Biochemist: The target is the BTB domain of mouse Kelch-like protein 22: FDVVLVVEGKHIEAHRILLAASCDYFRGMFAGGLKEMEQEEVLIHGVSYNAMCQILHFIYTSELELSL

The starting antibody Fv, numbered sequentially along each chain, is: VH: QVQLVQSGAEVKKPGASVKVSCKASGYTLTMFIIHWVRQAPGQGLEWMGWINPDFGSTNYAQKVQGRVTMTADTSTSTAYMDLRSLRSDDTAVYYCARGLANGLLDVWGQGTTVTVSS VL: DIVMTQTPLSLSVTPGQPASISCKSSQSVLFKKNLNVLYWYLQKPGQPPQLLIYEASKRASGVPDRFSGSGSGTDFTLKISRVEAEDVGIYYCMQGLEEPFTFGQGTKVEIK

Structural biologist: All the structures, and the effect of every change, are computed predictions rather than measurements.

Biochemist: What does heavy T30→Y + A101→Y do?

Structural biologist: It comes out far behind the start in the prediction, with no reliable pose. Originally, heavy T30 hydrogen-bonds to target D24 and heavy A101 grazes target L43. Two tyrosines may be too bulky.

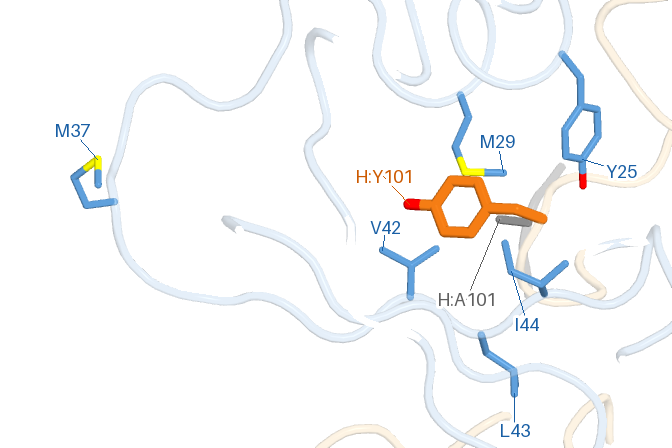
Heavy A101→Y, with the old side chain gray, the new one orange, and target residues including M29, M37 and L43 blue. Throughout, dashed lines are the polar contacts of just the one model drawn; the description keeps to bonds found in a majority of the models.

Biochemist: And heavy M31→D + N52→D?

Structural biologist: Also far behind, and its placement is uncertain. Heavy M31 normally rests on target D24, R27 and G28, while heavy N52 hydrogen-bonds to target G46's backbone. Extra negative charge near target D24 may be unwelcome.

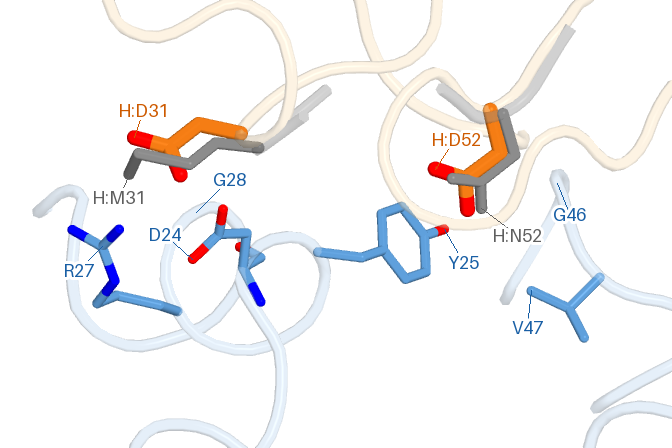
Heavy M31→D + N52→D, overlaid on the parent's pose near target D24, R27 and G46.

Biochemist: How about heavy D54→R + N102→M?

Structural biologist: The prediction puts it behind. Methionine gains contact with target V42 and L43, but arginine loses the aspartate's hydrogen bonds to the backbone of target D24 and Y25. Those bonds may matter more than relieving repulsion between the two aspartates.

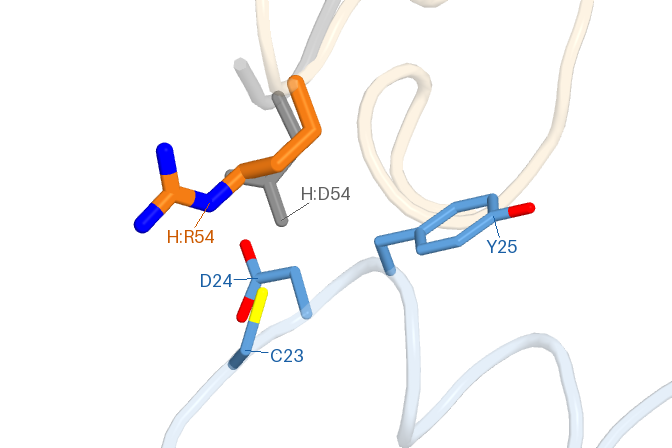
Heavy D54→R beside target C23, D24 and Y25.

Biochemist: Heavy A101→I + N102→R?

Structural biologist: That candidate falls far behind, without a dependable pose. The original residues only skim the target around L43, so lost contacts explain little; crowding is possible.

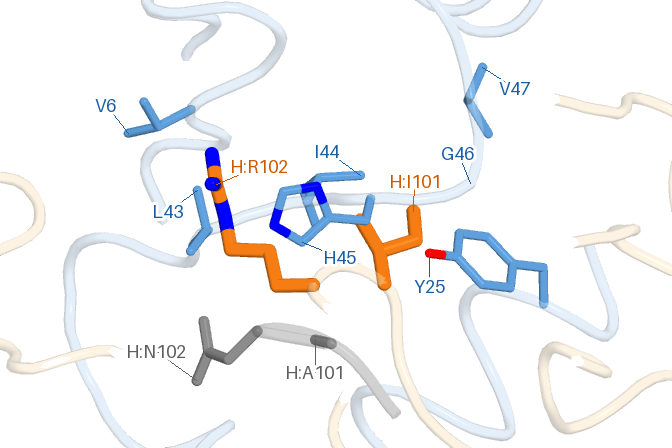
Heavy A101→I + N102→R, overlaid on the parent's pose near target L43, I44 and H45.

Biochemist: What happens with heavy T30→V + I33→F?

Structural biologist: It comes out far behind and cannot be placed reliably. Valine lacks threonine's hydroxyl for bonding to target D24, and phenylalanine may crowd target Y25 and G46, where isoleucine sits.

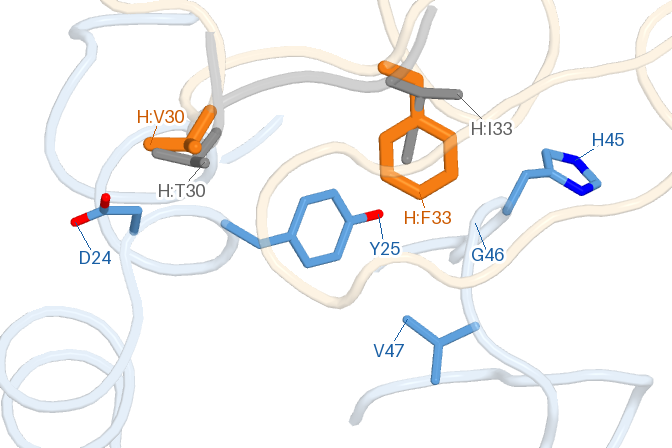
Heavy T30→V + I33→F, overlaid on the parent's pose near target D24, Y25 and G46.

Biochemist: And heavy M31→S + N102→Y?

Structural biologist: Behind in the prediction. Serine trades methionine's broad packing for a hydrogen bond to target D24's backbone. Tyrosine settles against target V42 and L43, but light V37 loses target L43, and light K32 loses its bond to target H11.

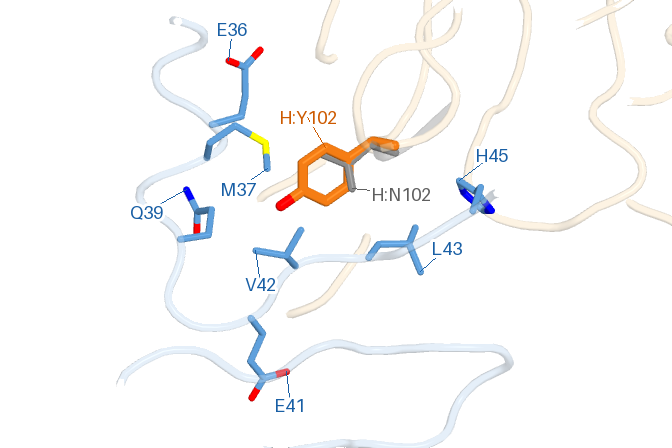
Heavy N102→Y near target V42, L43 and H45.

Biochemist: What about heavy I33→A + A101→P?

Structural biologist: It comes out ahead and becomes the parent. Alanine at heavy 33 loosens contact with target Y25 and G46, while proline nestles against target M29, M37 and V42. Heavy N102 also gains a hydrogen bond to target L43's backbone. Proline's compact ring plausibly suits this hydrophobic patch, though either change could contribute.

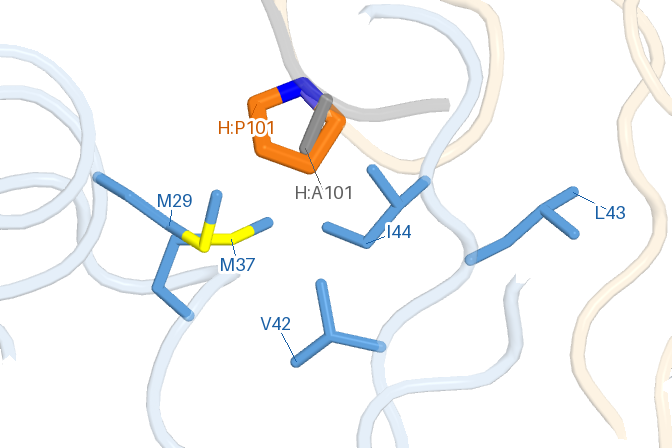
Heavy A101→P among target M29, M37 and V42.

Biochemist: Heavy F55→M + light K32→R?

Structural biologist: This one lands behind the new parent. Arginine keeps contact with target E41 and forms a salt bridge there. Methionine retains target Y25, V47 and I55, exchanging C23 for F26. The contacts don't clearly explain the setback.

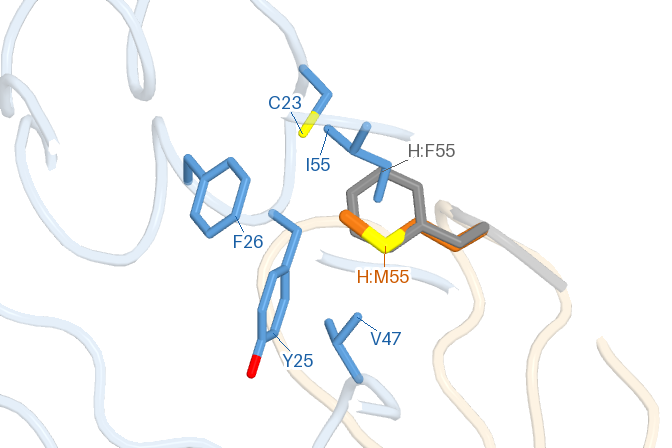
Heavy F55→M among target Y25, F26, V47 and I55.

Biochemist: How does heavy T30→Y + M31→I fare?

Structural biologist: It comes out behind, and the pose shifts. Tyrosine loses the hydrogen bonds to target D24 and Y25 and merely brushes V47. Isoleucine meets target C23 and Y25 instead of D24, R27 and G28. The original pair may help position this loop.

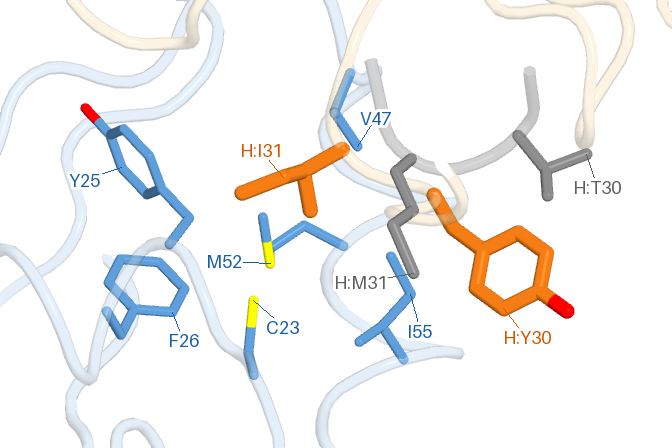
Heavy T30→Y + M31→I near target C23, Y25 and V47, with the parent overlaid on the new pose.

Biochemist: And heavy T30→Y + light G96→H?

Structural biologist: Far behind, with no trustworthy pose. Besides replacing the threonine that bonds to target D24, it adds bulk where glycine's backbone bonds to target H45, possibly blocking that close approach.

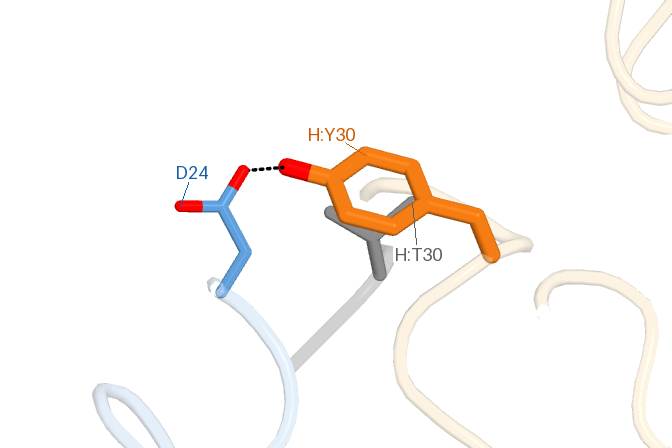
Heavy T30→Y beside target D24.

Biochemist: What of heavy L100→F + light F31→I?

Structural biologist: The prediction places it behind. Heavy 100 touches target L34 either way. At light 31, phenylalanine spans target V6, E41, V42 and L43, whereas isoleucine reaches only L43, suggesting that this strand surface suits a broad ring.

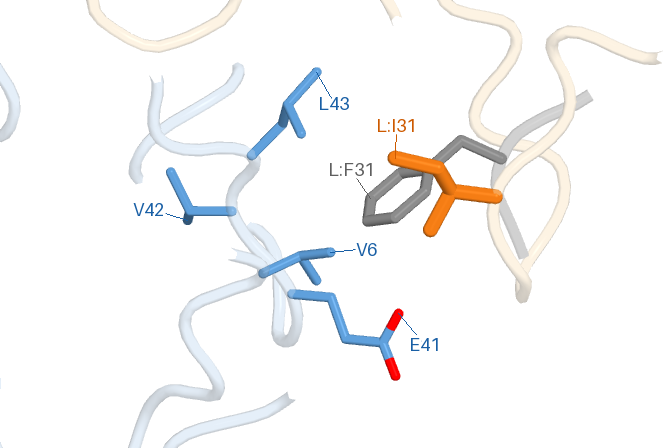
Light F31→I near target V6, E41, V42 and L43.

Biochemist: Heavy P101→G + light A60→D?

Structural biologist: That drops far behind, with an unresolved pose. Light A60 has no consistent target contact, so the likelier cause is glycine loosening the loop and removing proline's packing against target M29, M37 and V42.

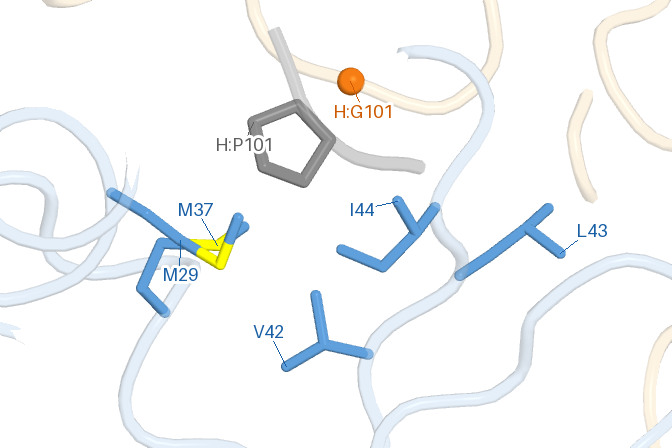
Heavy P101→G, overlaid on the parent's pose near target M29, M37 and V42.

Biochemist: How about heavy F55→I + light F101→M?

Structural biologist: It comes out behind. Isoleucine keeps target Y25, V47 and I55 but loses C23, while methionine still touches target H45. Heavy L100 also loses target L34. Aromatic rings may fill these sites better.

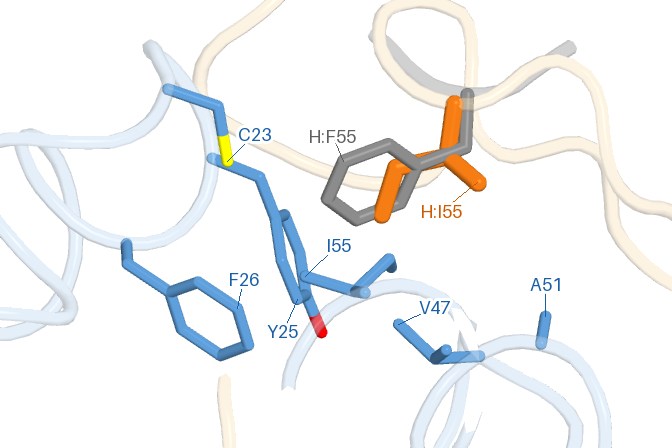
Heavy F55→I among target C23, Y25, V47 and I55.

Biochemist: And heavy L104→R + light Y54→N?

Structural biologist: Ahead in the prediction, so both changes carry forward. Leucine has no lasting target contact, but arginine forms a salt bridge with target E36, which light framework position 54 stops touching. Giving that acid a positive partner plausibly explains the gain.

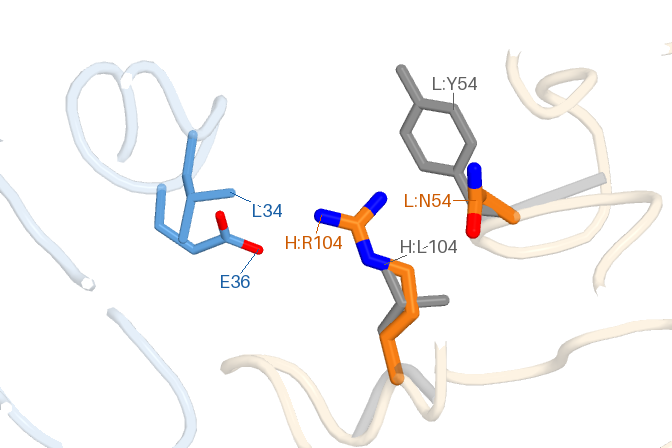
Heavy L104→R + light Y54→N near target L34 and E36.

Biochemist: What does heavy D54→W + light F31→V do?

Structural biologist: It falls far behind, with no convincing placement. Tryptophan cannot accept hydrogen bonds from the backbone of target D24 and Y25 as aspartate can, and valine probably covers less of the target's strands than phenylalanine.

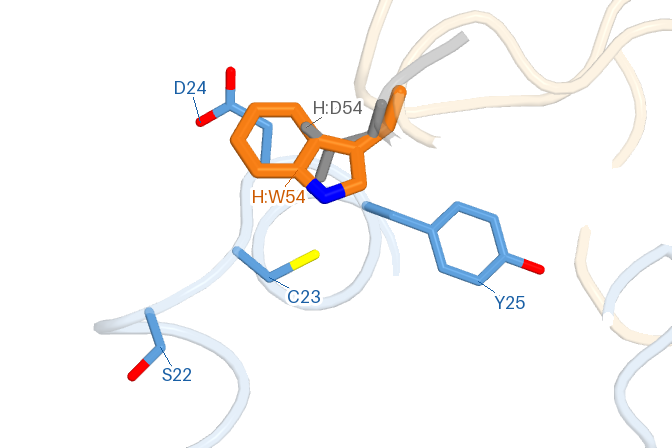
Heavy D54→W beside target C23, D24 and Y25.

Biochemist: Heavy S57→N + L100→T?

Structural biologist: This candidate comes out ahead and takes over as parent. Serine only grazes target G46 and V47; the longer asparagine hydrogen-bonds to target S48's side chain and backbone and touches A51. Threonine keeps contact with target L34. Heavy P101 gains target I44 and a backbone bond to H45, while heavy N102 loses its backbone bond to target L43. The new bonds probably help, but neither change is isolated.

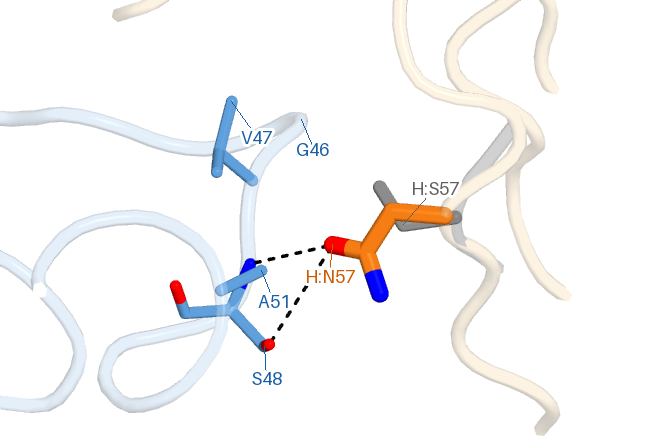
Heavy S57→N near target G46, V47, S48 and A51.

Biochemist: And heavy N57→S + P101→A?

Structural biologist: The pair comes out behind. Serine bonds to target G46's backbone instead of S48. Alanine keeps target M29 but loses M37, I44 and the backbone bond to H45. That supports keeping asparagine and proline without showing which matters more.

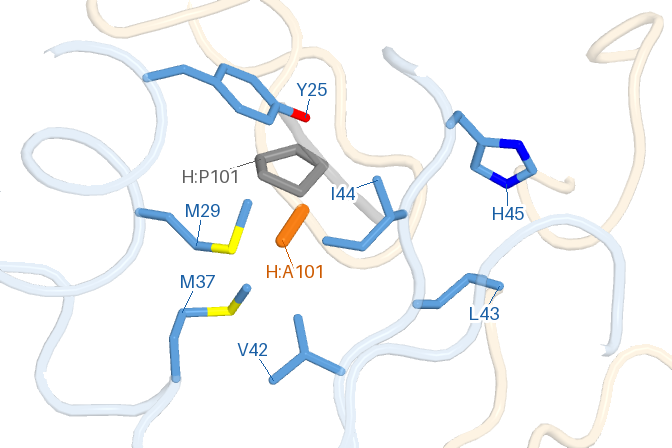
Heavy P101→A near target M29, M37, I44 and H45.

Biochemist: What about heavy D54→I + P101→N?

Structural biologist: The prediction leaves it far behind the parent, with no settled pose. Isoleucine's side chain cannot make aspartate's hydrogen bonds to the backbone of target D24 and Y25. Polar asparagine may also be a poor match for target M29, M37 and I44, the hydrophobic patch where proline rests.

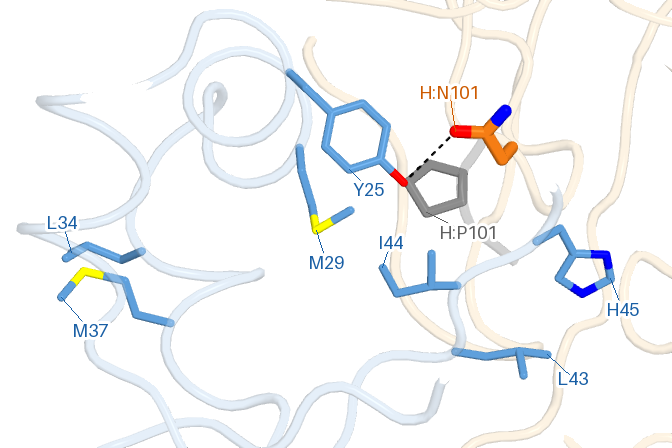
Heavy P101→N near target M29, M37, I44 and H45.

Biochemist: Which design is best overall?

Structural biologist: The one carrying heavy I33→A + S57→N + L100→T + A101→P + L104→R + light Y54→N. It comes out far ahead of the start in the prediction, with a confidently modelled interface.

Its sequence is: VH: QVQLVQSGAEVKKPGASVKVSCKASGYTLTMFAIHWVRQAPGQGLEWMGWINPDFGNTNYAQKVQGRVTMTADTSTSTAYMDLRSLRSDDTAVYYCARGTPNGRLDVWGQGTTVTVSS VL: DIVMTQTPLSLSVTPGQPASISCKSSQSVLFKKNLNVLYWYLQKPGQPPQLLINEASKRASGVPDRFSGSGSGTDFTLKISRVEAEDVGIYYCMQGLEEPFTFGQGTKVEIK

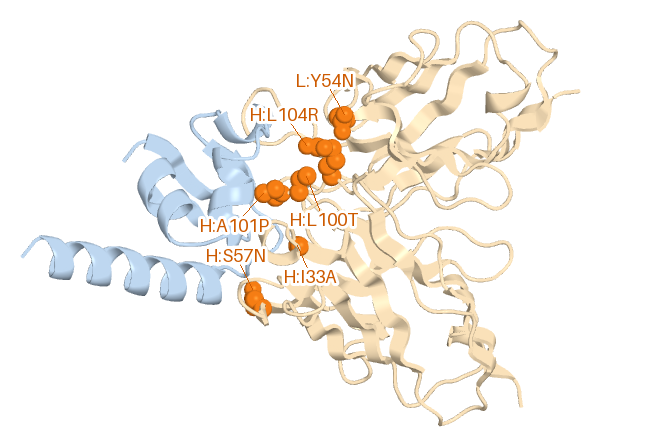
The final complex, with the target pale blue, the binder pale orange and the changed side chains as orange spheres.

Biochemist: So what does this target want from a binder?

Structural biologist: The predictions favor compact hydrogen-bonding side chains: heavy T30 and D54 at target D24 and Y25, heavy N52 at target G46, and heavy N57 at target S48. For packing, they favor heavy M31 along target D24, R27 and G28, and heavy P101 against target M29, M37 and I44. Aromatic rings appear to suit heavy 55 at target Y25, V47 and I55, light 31 across target V6, V42 and L43, and light 101 at target H45. Positive charges, heavy R104 and light K32, meet target E36 and E41.

They disfavor candidates that put tyrosine at heavy 30, replace heavy M31 or D54, remove those rings, enlarge heavy 33, heavy 102 or light 96, or put glycine, asparagine or a bulky residue at heavy 101. Because the changes come in pairs, each single-position preference remains an inference.